Scientist: This site on a bacterial DUF4258 domain-containing protein mixes greasy side chains with charged groups and exposed backbone. How can a binder cover the first without stranding the polar atoms?

The target is: MRHILDAVRRAASTKLLFLPHAIRQMARPATMISAREVERAVAEGQIIEDYPEDVRGPSCLMLGSGEGRPIHVVCSPKDEYLAIITAYVPDPSQWSPDFRRRVP

The starting 75-residue minibinder is: MHIVLKESTFDEKGYRIVARIIDANGSLVASFEAIPLDGSGDPDEPDGLAQVVKSTDHVEERAKKTFEIWLKNNQ

Colleague: Each step is compared with the reference, the best design so far. All structures and outcomes are computational estimates, not measurements.

Scientist: Does the binder swap M1N sacrifice predicted binding strength?

Colleague: No, it looks preserved, and the reference stays. The loop methionine only grazes target M32, and asparagine finds no steady partner, so there seems little to lose.

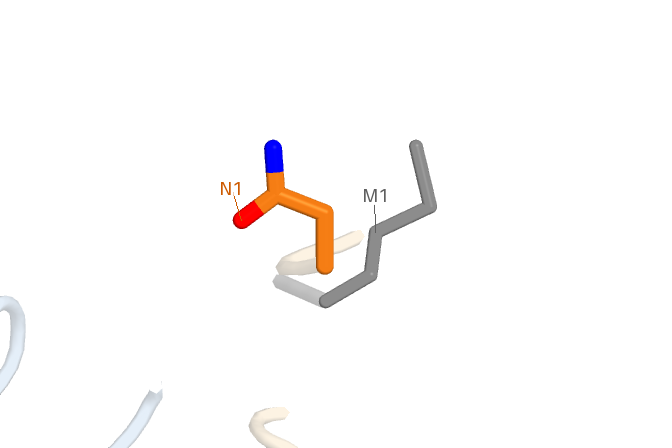
M1N, with the old binder overlaid on the new pose, old side chain gray and new orange; target residues, otherwise blue, are too distant to draw. Dashes in these pictures mark polar contacts in a single prediction; only those that persist from model to model count as bonds in the text.

Scientist: Is V29F worth synthesizing for tighter binding?

Colleague: Yes, the predicted gain is large, and it becomes the reference. Valine on the binder's third strand makes no lasting contact, whereas phenylalanine reaches target F18, I23 and A35, plausibly burying a hydrophobic patch. Binder M1 also gains a backbone hydrogen bond with target A27, while binder H2 leaves target I23 and A27.

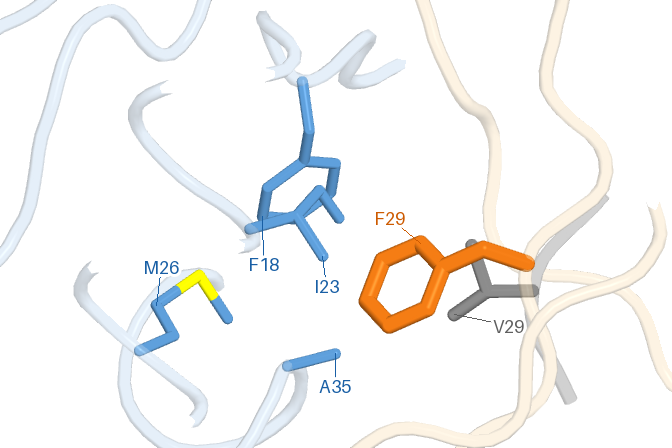
V29F with target F18, I23, M26 and A35.

Scientist: If built, would L49I with I69Y beat the reference?

Colleague: Probably not; it is predicted to fall far short. Leucine on the fourth strand rests against target L17 and Y81, while isoleucine only skims the surface, and binder T66 loses target L17. Helix position 69 touches target Y81 either way. Lost packing may be responsible, but neither swap is isolated.

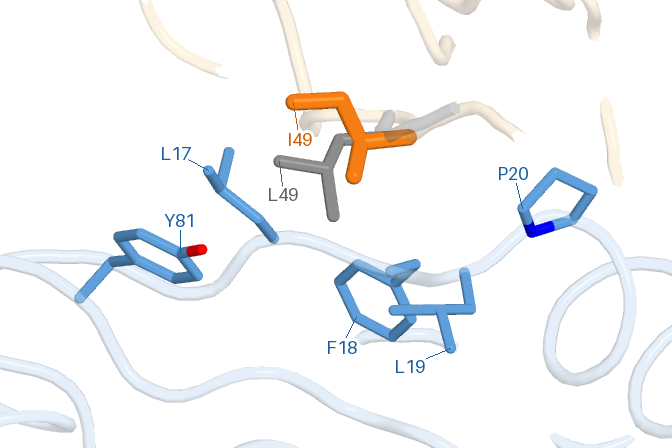
L49I with target L17, F18, L19, P20 and Y81.

Scientist: Does N25L with T66M cost binding strength?

Colleague: No, modelled strength holds, and neither is kept. Loop residue 25 gives up hydrogen bonds to the backbone of target M26 and I33, but keeps target M32 and adds packing against I33, perhaps an even trade. Helix residue 66 still meets target L17.

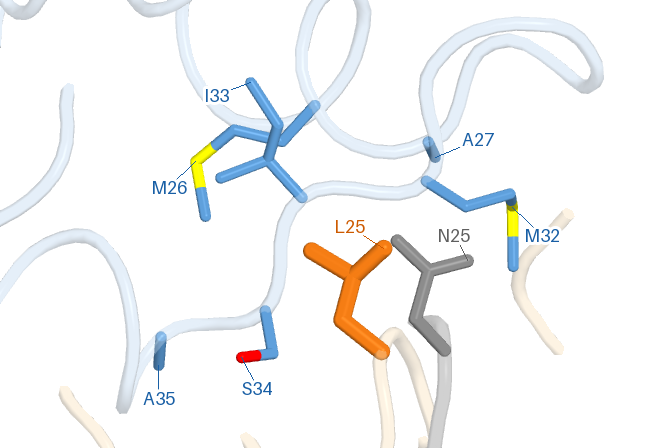
N25L with target M26, M32 and I33.

Scientist: Is L49W worth making?

Colleague: No, it is predicted to bind far worse. Tryptophan keeps target L17 and Y81 and adds L19, and binder N73 gains a hydrogen bond to that tyrosine. But binder T66 loses target L17, so the bulky ring may disturb neighboring packing.

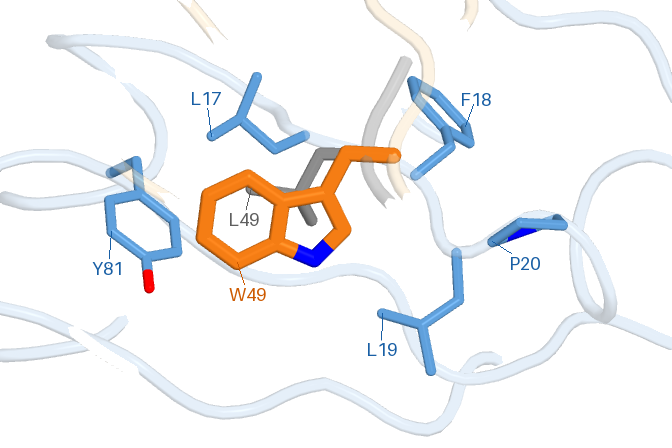
L49W with target L17, L19 and Y81.

Scientist: Would L49V outdo the reference?

Colleague: Probably not; its computed binding is weaker. The shorter valine retains target L17 but loses Y81, although binder I69 picks up target E80 and binder N74 hydrogen-bonds to target Y81. Leucine's reach and shape seem to matter.

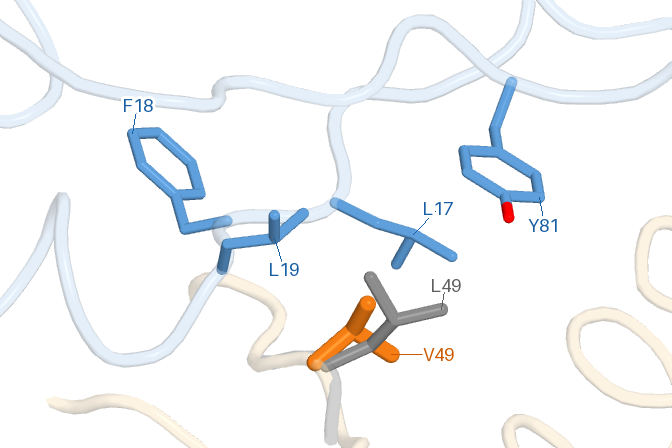
L49V with target L17 and Y81.

Scientist: Does A50V sacrifice strength?

Colleague: Yes, the predicted loss is large. This fourth-strand residue keeps its backbone hydrogen bond with target F18 and its contact with target I23, even adding packing on F18. Those contacts don't explain the drop; branching so near the backbone may fit poorly.

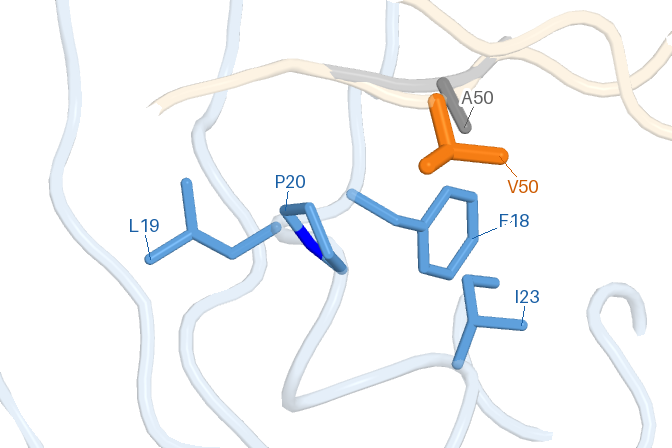
A50V with target F18, L19, P20 and I23.

Scientist: Does L49E with N73W merit synthesis?

Colleague: No, expected binding is far worse. Binder L49 had covered target L17 and Y81, with binder N73 also against that tyrosine, but the variant cannot be placed reliably, so its contacts are unknown. A charge on that greasy surface could be costly, though either swap may contribute.

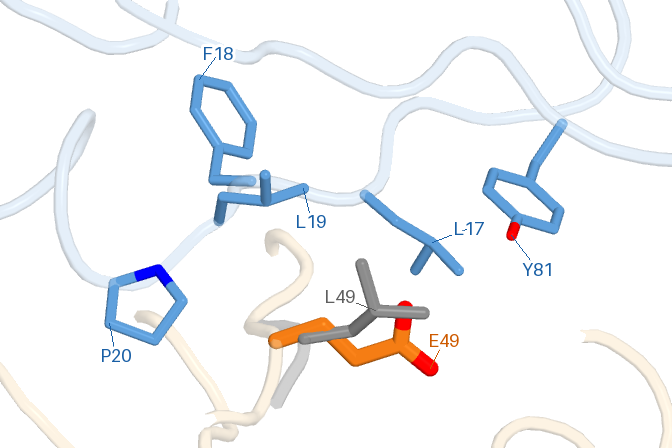
L49E with target L17, L19 and Y81.

Scientist: Assuming M1R were built, would it beat the reference?

Colleague: Probably not; they are predicted to be even. Both residues hydrogen-bond to target A27 backbone to backbone, which presumably makes the side chain unimportant.

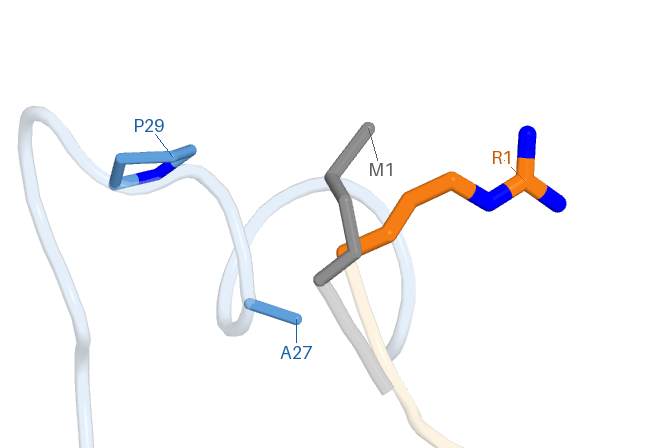
M1R with target A27 and P29.

Scientist: Does G48Y give up binding strength?

Colleague: Yes, a great deal in the model. Glycine on the fourth strand only brushes target F18, L19 and P20, while tyrosine lies against the latter two. Binder V52 gains target F18 and binder N73 bonds to target E80's backbone, but binder N25 loses its bond to target M26. Accommodating the ring may shift the binder unfavorably.

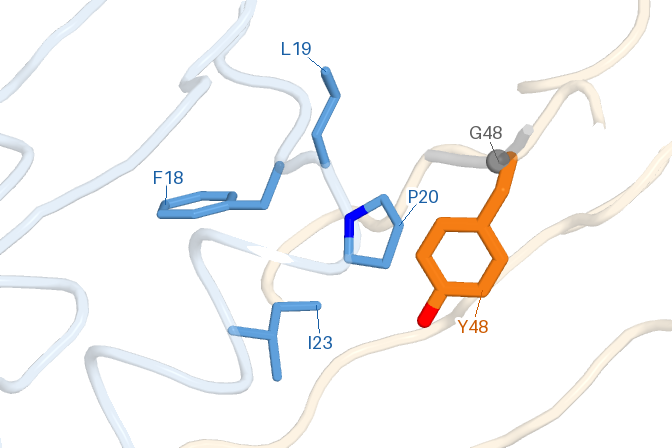
G48Y with target F18, L19, P20 and I23.

Scientist: Is A24L worth making for a tighter grip?

Colleague: Likely yes; predicted binding improves, and it joins V29F in the reference. Alanine on the second strand has no stable contact, whereas leucine reaches I23, M26 and A27 on a target helix. Its length appears to suit that nonpolar face.

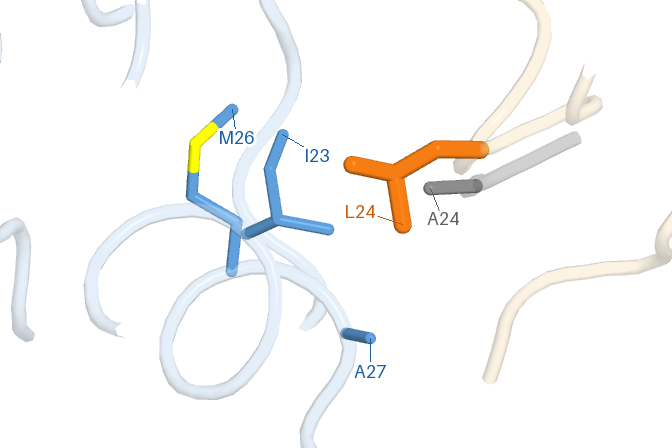
A24L with target I23, M26 and A27.

Scientist: Would I22Q beat this reference?

Colleague: Probably not; they are computed to be level. Either side chain on the second strand scarcely reaches target I23, which may be why polarity is tolerated. Binder H2 gains contact with target A27 as binder M1 loses its bond there.

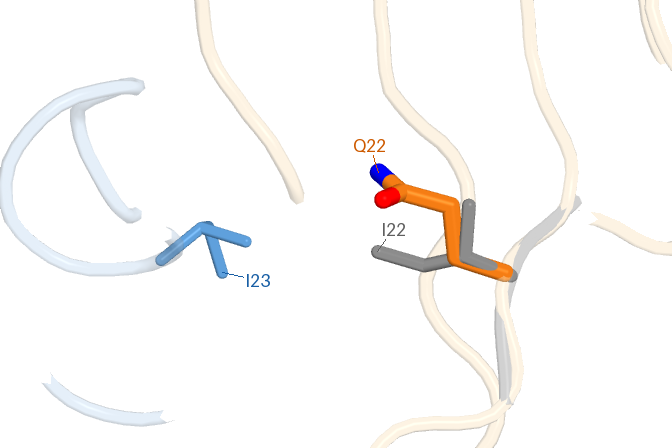
I22Q with target I23.

Scientist: Does L24F sacrifice strength?

Colleague: Yes, predicted binding weakens, so leucine stays. Phenylalanine keeps target M26 and A27 but loses I23. Binder M1 and N25 lose their bonds to the backbone of target A27, M26 and I33. A new bond from N25 to target M32 and a salt bridge from binder K72 to target E80 apparently don't compensate. The rigid ring may fit this helix less well.

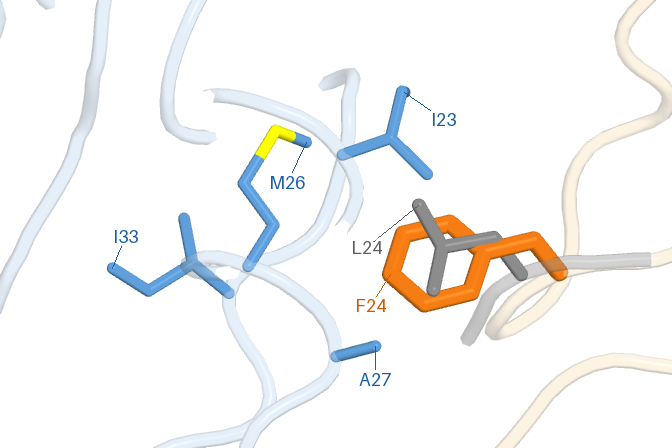
L24F with target I23, M26, A27 and I33.

Scientist: Is I22V with F29A worth synthesizing?

Colleague: No, it is expected to bind worse. Neither new residue holds a contact, so the ring's packing on target F18, I23 and A35 disappears, though binder H2 regains target I23. Given V29F's effect, the missing ring is the likelier cause, but the swaps come together.

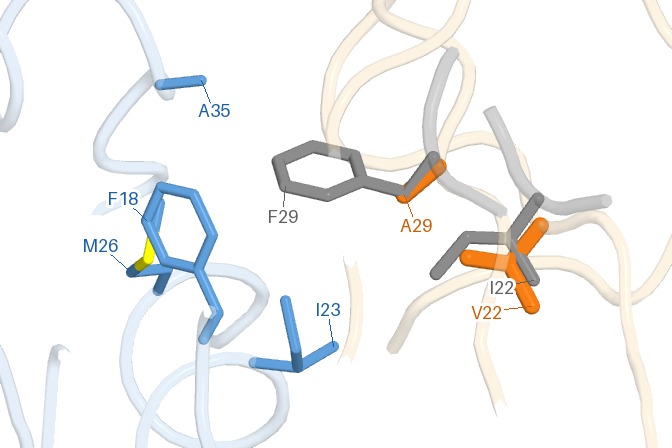
F29A and I22V with target F18, I23, M26 and A35.

Scientist: If built, would N73D come out ahead?

Colleague: Probably not; the prediction is a tie. Aspartate on the binder's helix stays against target Y81 and adds a hydrogen bond to it, perhaps merely replacing one with water.

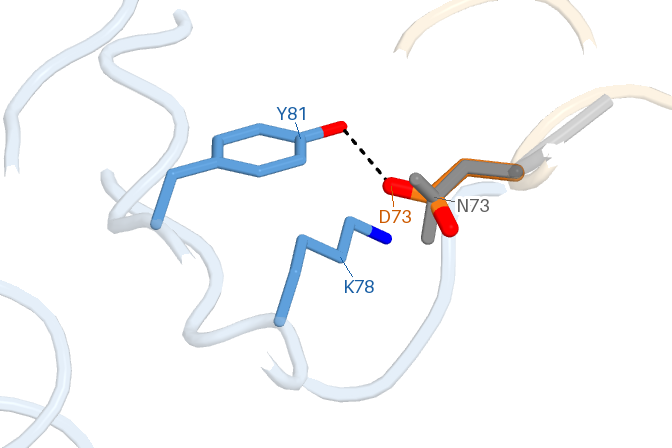
N73D with target K78 and Y81.

Scientist: Does S27Y cost any strength?

Colleague: No, predicted strength is preserved, and the reference stands. Serine on the third strand grazes target A35, while tyrosine spreads over target S34, A35 and R36. Covering this more polar patch seems to earn little.

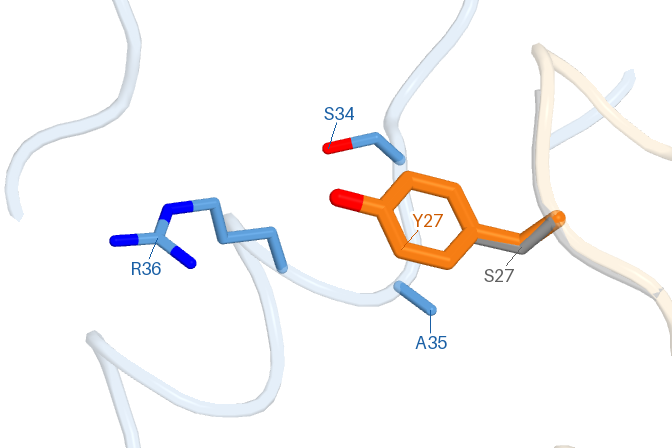
S27Y with target S34, A35 and R36.

Scientist: Is A50F with T66L worth making?

Colleague: Likely yes; modelled binding improves, and both are kept. Phenylalanine preserves alanine's backbone bond to target F18 and contact with I23, and adds packing on target F18 and P20. Leucine replaces polar threonine against target L17, and binder K72 gains a salt bridge with target E80. Both swaps plausibly bury more nonpolar surface, but neither can take the credit alone.

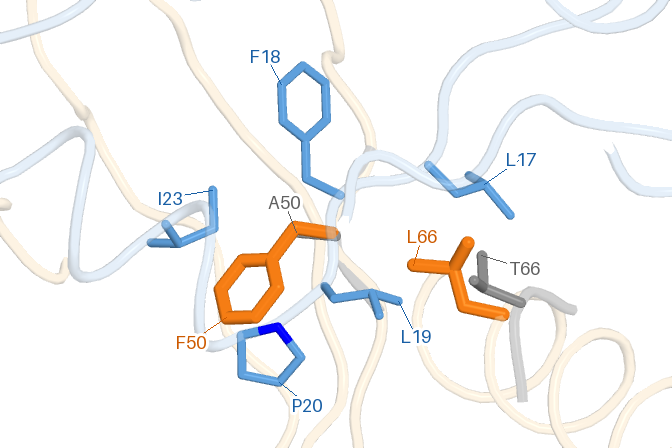
A50F and T66L with target L17, F18, P20 and I23.

Scientist: Which design ranks best overall?

Colleague: The one carrying A24L, V29F, A50F and T66L. It ranks far above the start, with a confidently predicted interface.

Its sequence is: MHIVLKESTFDEKGYRIVARIIDLNGSLFASFEAIPLDGSGDPDEPDGLFQVVKSTDHVEERAKKLFEIWLKNNQ

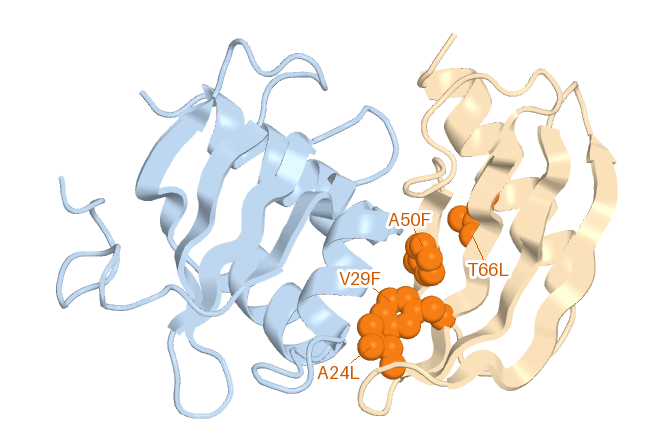
The final complex, target pale blue and binder pale orange, with side chains that differ from the start as orange spheres.

Scientist: So what does this target want from a binder?

Colleague: The predictions favor well-shaped hydrophobic side chains on two patches. Around target F18 and I23, that means phenylalanine at binder position 29 and leucine at 24. On target L17, it means leucine at 49. Binder F50 and L66, favored as a pair, serve one patch each.

Around that core, binder residues 1, 25 and 50 hydrogen-bond to the target's backbone, binder I69 and N73 rest on target Y81, and binder K72 pairs with target E80.

The predictions argue against valine at 50, tyrosine for glycine at 48, phenylalanine at 24, and either valine or tryptophan at 49. Extra contacts at binder positions 27 and 73 bring no clear computed gain, so fit on the hydrophobic patches appears to matter more than simply touching more of the target.